Mutating an antibody Fv against a phage tail assembly protein from Alteromonadales

Target sequence: MTEIIKLTFPVTVDGHEYAELNMRRPKVRDRLMVDKADISESESEIRYFSHLCEVSPDIIEELDWSDFVKLREALQAFLVSRPSV

Starting Fv, with each chain numbered sequentially: VH: QVQLVQSGGEVKKPGASVKVSCKASGYNIIKSITSWVRQAPGQGLEWMGWIYPLLMTTKYAQKVQGRVSMTIDTHTSTANMELRSLRSDDTAVYYCAKPPEFTPDNNDRRDMDVWGQGTTVTVSS VL: DVVMTQSPLSLPVTLGQPASISCRSSQSLLNSKGNNLLSWFQQRPGQSPRRLIYKASNRSSGVPDRFSGSGSGTDFTLKISRVEAEDVGVYYCMQSLSKSATFGGGTKVEIK

Predicted structure:
């Protein structure tokens, strides 16, 4: 189960262009692995999206702000559909 | 209008528990940290912890670790803080607070811009 | 925990005169992006705290320009250029660099 996020502003990192990202639903393990670092919440979000979209953090860091907001919306949508959260 | 409205004051006995509610309006509570701060009578501000629903993470102050639970009810857009095994020195005004909207210029999410009105909890025998 | 130390504890001021409040942290508050994660709050009698300054020197929306913040690393200052009657209250600094936020002990500003 994945959510396709179309990028309004495609990004190019290391010669590879990305016009969309595919975010999978988070599992409990995903949170635990990201949560171990003593880092800012913004940096935690970048790592989390990198992990869920299976792309380098550099790609997340290079996103236009409006496209980054789309990732936050997609993650929120996954969390709302869970009865125990 | 961004607003945090807290539950009413409570009187509790030592050993009891209290649950303070903080209803958020005008923003998405899931995408924002909610911080909890208390203030004993005549004393300064003491940070208790925060919850970040988007990442499903919490952090609690060491002094209350093991006695506190912070949760979010998404249906009612309400943050809850439960403090268990109350002592007389838990008598305080309890505040919830949130950072400003997430922007490129303001990306540190643990700041406290909007505050609730406070909830007085009195612990007495 | 990062220890935040404010001085003075009490600051009586004359209306229209400047006031200055010091805040020191036990470690640098600079993050990797060069921002000092230090906020200043005002708490008027009987009210919730109100954020005045964030990132050491940025005024929050709606805060009068007589309030200014300065400093970097471990030493920070809040200044009120001309104190008004409505400025009575307790002022707190707070660091948010650590996941465990900490407040200074507070500075009570009173009109003489």

All structures and effects described here came from a computational model and remain plausible but unmeasured predictions.

Mutant 1. VH R109Q was predicted to bind more tightly than the starting design. Arg109, in CDR-H3, had rested against Glu41 on a target helix without forming a salt bridge, and glutamine kept that contact. Nearby, VH Asn107 gained a hydrogen bond to the target's Ser42. The positive charge was evidently dispensable, and the shorter, neutral side chain may have let the loop settle closer to the helix. This mutant became the current lead.

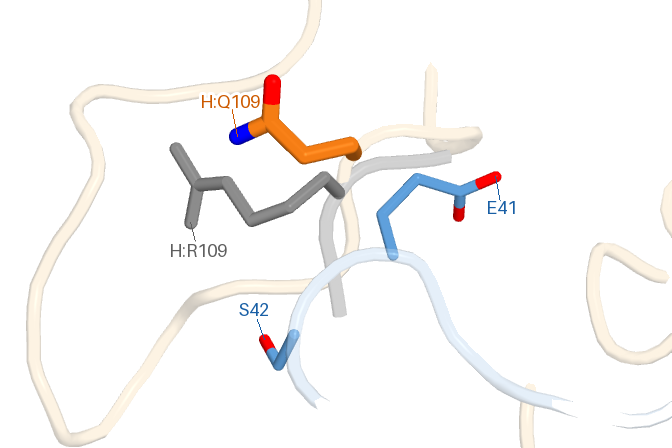
VH R109Q beside target Glu41 and Ser42, with the old side chain in gray, the new one in orange and target residues in blue. These views use one predicted model apiece and draw its polar contacts as dashes; the text follows the consensus of the predictions, so the two can differ.

Mutant 2. VH I33F/L55I was strongly disfavored by the calculation. In the current lead, Ile33 of CDR-H1 touched the target's Glu41, while Leu55 of CDR-H2 lay against its Glu45 and Tyr48. The mutant could not be placed reliably on the target, so there were no new contacts to compare. Either the added bulk of phenylalanine or the shifted branch of isoleucine could have spoiled the fit. Neither swap was kept.

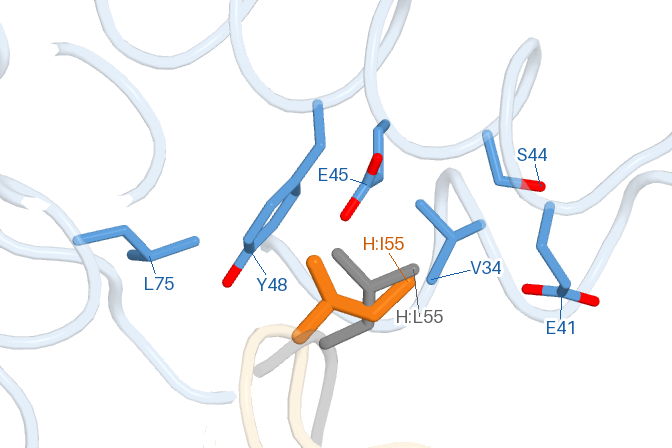
The VH L55I swap among target Val34, Glu41, Ser44, Glu45, Tyr48 and Leu75.

Mutant 3. VH K31F left predicted binding about the same. Lys31, in CDR-H1, hydrogen-bonded through its backbone to the target's Arg72 and leaned on Gln76. Phenylalanine preserved both interactions and also lay against Arg72 and Glu73. Elsewhere, VH Gln109 gained a hydrogen bond to target Glu45, and VH Leu54 lost touch with Gln76. The gains and the loss may have offset each other, and the current lead kept its lysine.

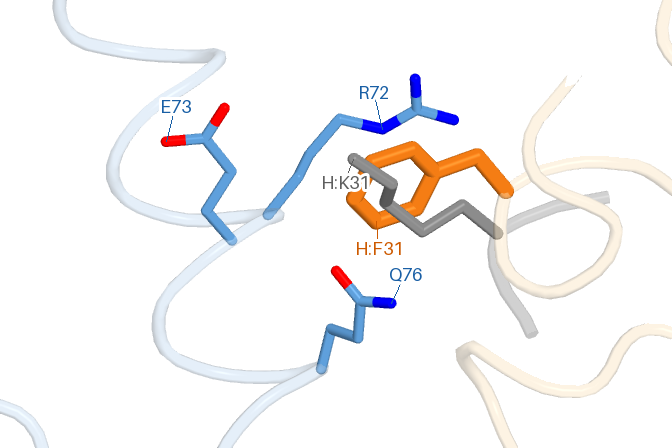
VH K31F with target Arg72, Glu73 and Gln76.

Mutant 4. VH I30T/N107E was expected neither to help nor to hurt. Ile30 of CDR-H1 had covered the target's Gln76 and Val80, whereas the smaller, polar threonine only grazed Gln76. In CDR-H3, glutamate retained the hydrogen bond from position 107 to target Ser42 and added close packing against it, and VH Lys31 came into contact with target Glu73. A loss in one loop may have canceled a gain in the other, but the two effects could not be separated. The pair was set aside.

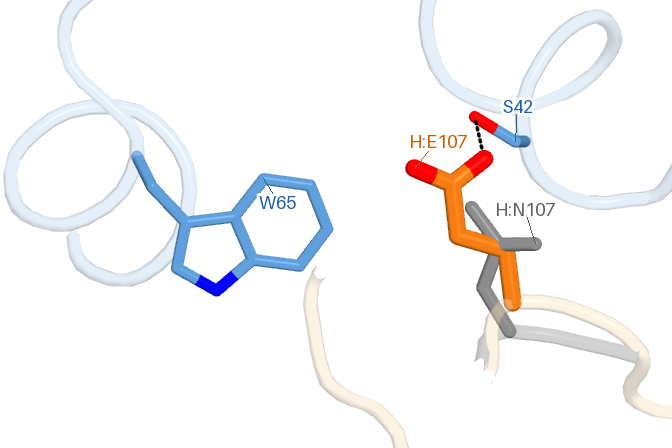
The VH N107E swap near target Ser42 and Trp65.

Mutant 5. VH L54F was a poorer predicted binder than the current lead. Leu54, in CDR-H2, sat against the target's helical residues Leu75 and Gln76. The phenyl ring kept these partners and reached Glu45, Phe49 and Arg72 as well, and VH Lys31 gained a hydrogen bond to Gln76. However, VH Tyr52 lost its hydrogen bond to Arg72, and VH Ile30 lost its contact with Gln76. The larger ring probably made room for itself at its neighbors' expense, so leucine stayed.

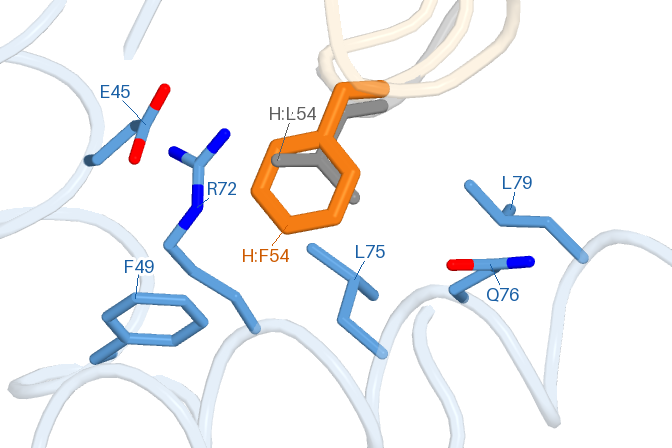
VH L54F surrounded by target Glu45, Phe49, Arg72, Leu75, Gln76 and Leu79.

Mutant 6. VH L55G/F102M was predicted to destabilize the complex severely, and the model found no dependable binding arrangement. Glycine removed the side chain that had met the target's Glu45 and Tyr48. Methionine replaced a CDR-H3 ring that had nestled against its Trp65, Phe68 and Arg72. Both swaps reduced nonpolar surface at the interface, and this mutant alone could not show which mattered more. The current lead was unchanged.

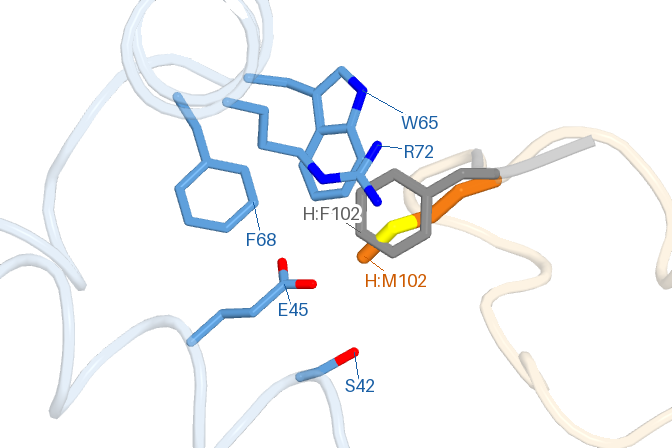
The VH F102M swap with target Ser42, Glu45, Trp65, Phe68 and Arg72.

Mutant 7. VH I33F on its own was a much poorer predicted binder and was discarded. Isoleucine had touched the target's Glu41, but with phenylalanine the Fv again lacked a credible placement. The likely reason was that the space beside Glu41 could not hold a rigid aromatic ring. This swap was enough to account for the result of mutant 2, which left the effect of L55I unknown.

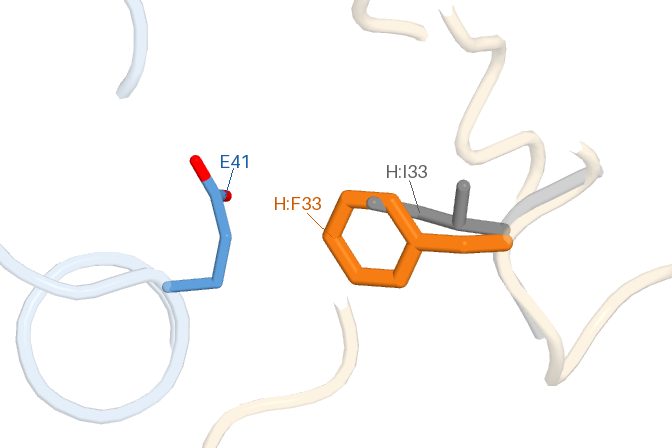
VH I33F next to target Glu41.

Mutant 8. VH R110K was predicted to bind more weakly. Arg110, in CDR-H3, lay along the target's Glu41 and formed a salt bridge with it, while lysine merely brushed Ser40 and Glu41. The glutamate took up a salt bridge with VL Lys99 and a contact with VH Trp50 instead, but lost its contacts with VH Ile33 and Tyr52. Charge alone was therefore not enough. Arginine, whose flat guanidinium group can offer several hydrogen bonds, appeared to hold Glu41 in place for its neighbors, and it was retained.

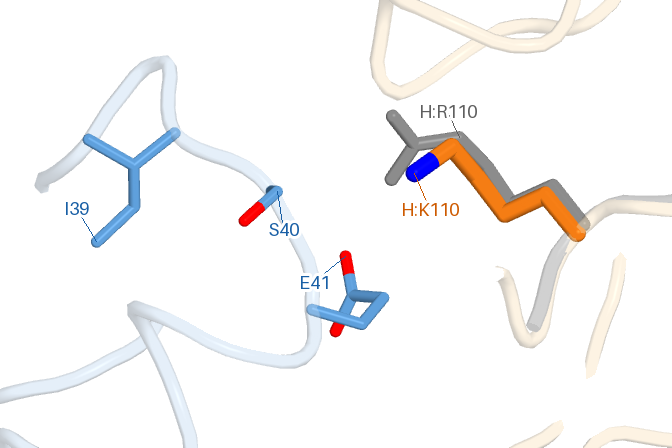
VH R110K facing target Ile39, Ser40 and Glu41.

Mutant 9. The calculation favored VH N107Q. Asparagine had offered only a hydrogen bond to the target's Ser42. Glutamine, longer by one methylene group, kept that bond and fitted against both Ser42 and Trp65, so the extra reach seemed to add packing at no cost. The equally long glutamate of mutant 4 had not engaged Trp65, which hinted that a neutral amide suited the site, although I30T clouded that comparison. N107Q joined R109Q in the current lead.

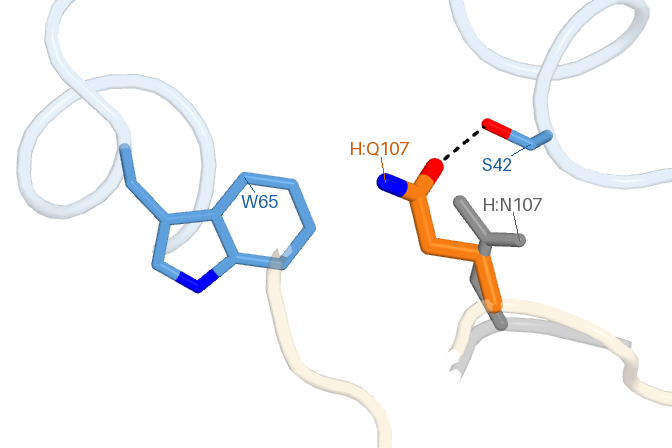
VH N107Q with target Ser42 and Trp65.

Mutant 10. VH M56G/F102M was predicted to stabilize the complex further. In CDR-H2, the side-chain contact of Met56 with the target's Arg31 gave way to a backbone hydrogen bond from Gly56 to the same residue. In CDR-H3, Met102 stayed against target Trp65 and Arg72 but gave up Phe68. Glycine may have let the main chain approach Arg31 more easily, though neither swap could be credited alone. Because F102M was tolerated here, L55G became the likelier cause of the result in mutant 6. Both M56G and F102M entered the current lead.

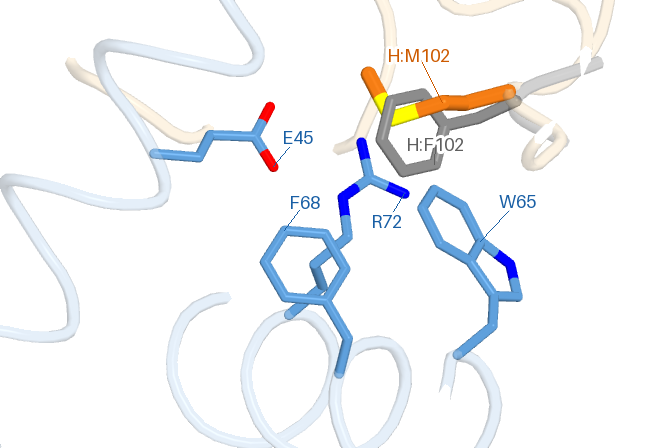
The VH F102M swap beside target Glu45, Trp65, Phe68 and Arg72.

Mutant 11. VH Y52E was expected to hurt badly. Tyr52, in CDR-H2, had rested on the target's Glu41 while hydrogen-bonding to Glu45 and Arg72, thereby linking two helical stretches. With glutamate, the model produced no trustworthy complex. The swap removed the ring and its hydroxyl and introduced a negative charge near two acidic target residues, so lost reach and repulsion probably both contributed. Tyrosine remained in place.

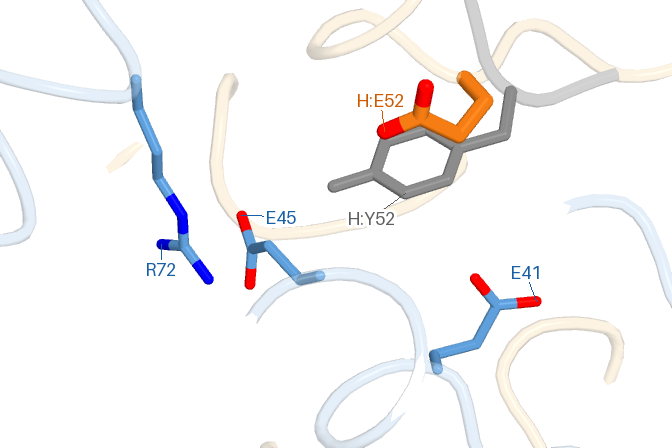
VH Y52E among target Glu41, Glu45 and Arg72.

Mutant 12. VH N28Q/G56F was predicted to bind far more weakly than the current lead. In CDR-H1, Gln28 formed a hydrogen bond with the target's Gln76, which Asn28 had simply touched. Phe56 kept the backbone hydrogen bond to target Arg31 and added side-chain contacts with Arg31 and Leu79, and VH Ile30 also reached Leu79. These apparent gains did not explain the outcome. A bulky ring may have strained a loop that suited glycine, but N28Q could not be excluded, and both swaps were dropped.

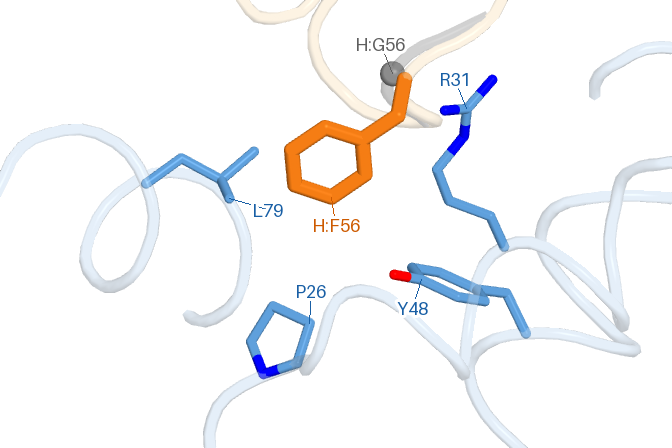
The VH G56F swap near target Pro26, Arg31, Tyr48 and Leu79.

Mutant 13. VH I33L/R110Y was disfavored by the calculation and was not carried forward. Unlike isoleucine, Leu33 made no lasting contact with the target. Tyr110 still lay against target Glu41 and hydrogen-bonded to its backbone, but arginine's salt bridge and its hydrogen bond to the backbone of target Ile39 were gone. VH Trp50 and Thr57 engaged Glu41, and VH Leu55 met target Ser44. Meanwhile, VH Gln107 lost its hydrogen bond to target Ser42, and the framework residue VH Thr74 left target Val80. As in mutant 8, substitute contacts around Glu41 apparently fell short of the original set, though either swap could have been responsible.

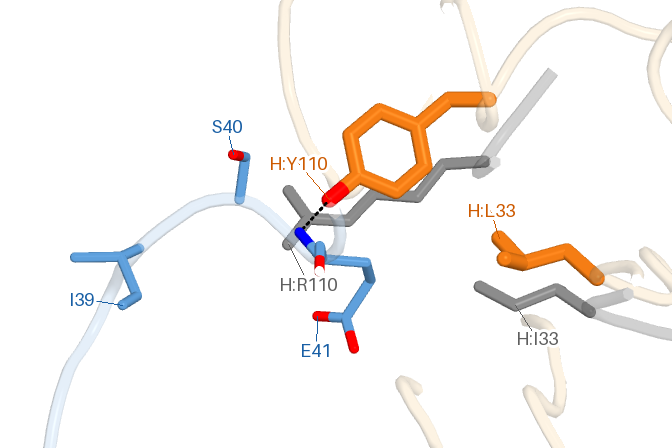
VH I33L/R110Y with target Ile39, Ser40 and Glu41.

Mutant 14. VH K31V was a poorer predicted binder, so lysine was kept. Valine preserved both the backbone hydrogen bond to the target's Arg72 and the contact with Gln76, leaving no obvious explanation in the contacts. Since uncharged phenylalanine had been tolerated in mutant 3, the short, beta-branched shape of valine was a more plausible cause than the loss of charge.

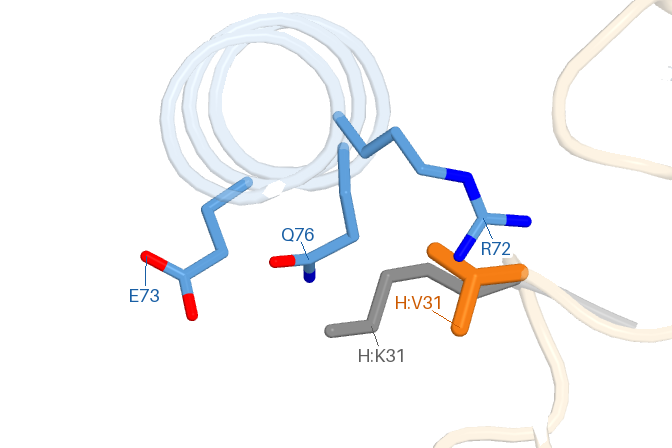
VH K31V beside target Arg72, Glu73 and Gln76.

Mutant 15. VL A101G made no appreciable difference to predicted binding. Neither alanine nor glycine at this CDR-L3 position had a persistent contact with the target, so removing the methyl group probably had little bearing on the interface. The current lead kept alanine.

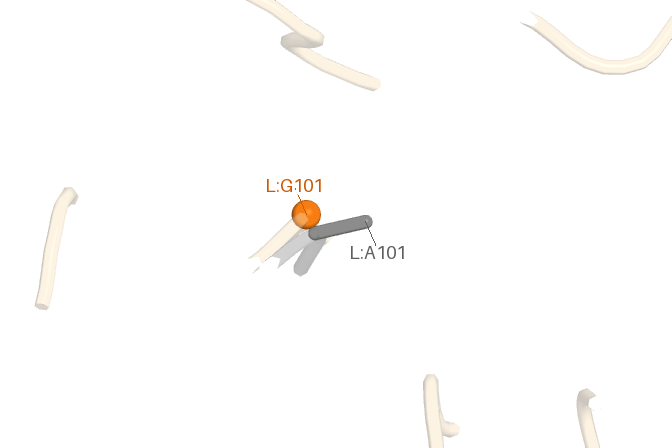
VL A101G, with no target residue near enough to be drawn.

The best design overall was mutant 10, which carried VH M56G/F102M/N107Q/R109Q. It was a far better predicted binder than the starting Fv, and its interface was modelled with confidence.

Final Fv: VH: QVQLVQSGGEVKKPGASVKVSCKASGYNIIKSITSWVRQAPGQGLEWMGWIYPLLGTTKYAQKVQGRVSMTIDTHTSTANMELRSLRSDDTAVYYCAKPPEMTPDNQDQRDMDVWGQGTTVTVSS VL: DVVMTQSPLSLPVTLGQPASISCRSSQSLLNSKGNNLLSWFQQRPGQSPRRLIYKASNRSSGVPDRFSGSGSGTDFTLKISRVEAEDVGVYYCMQSLSKSATFGGGTKVEIK

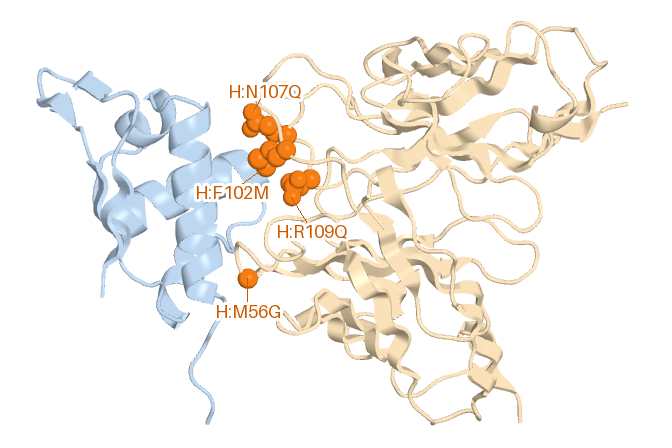
The final complex, with the target in pale blue, the Fv in pale orange and the side chains that differ from the start as orange spheres.

The predictions favored an interface carried almost entirely by VH, with VL adding a hydrogen bond from Lys99 to the backbone of target Lys36. Around the target's Glu41, they favored arginine at VH 110 for the salt bridge, a compact isoleucine at VH 33 and a neutral glutamine at VH 109. Tyrosine at VH 52 tied this region to target Glu45 and Arg72, and glutamine at VH 107 spanned target Ser42 and Trp65.

The target's helical surface was best matched by medium-sized nonpolar side chains, with VH Leu54 against Leu75 and Gln76, and VH Leu55 against Val34, Glu45 and Tyr48. Glycine at VH 56, by target Arg31, and methionine at VH 102, by target Trp65 and Arg72, were favored as a pair. VH 31 accepted lysine or phenylalanine.

The predictions argued against phenylalanine at VH 33 or 54, glutamate at VH 52, valine at VH 31 and lysine at VH 110. Less certainly, because they were tested only alongside other swaps, they also argued against glycine at VH 55, phenylalanine at VH 56 and tyrosine at VH 110. Overall, they favored side chains that preserved the polar network around target Glu41, Glu45 and Arg72 over larger ones that simply touched more of the target.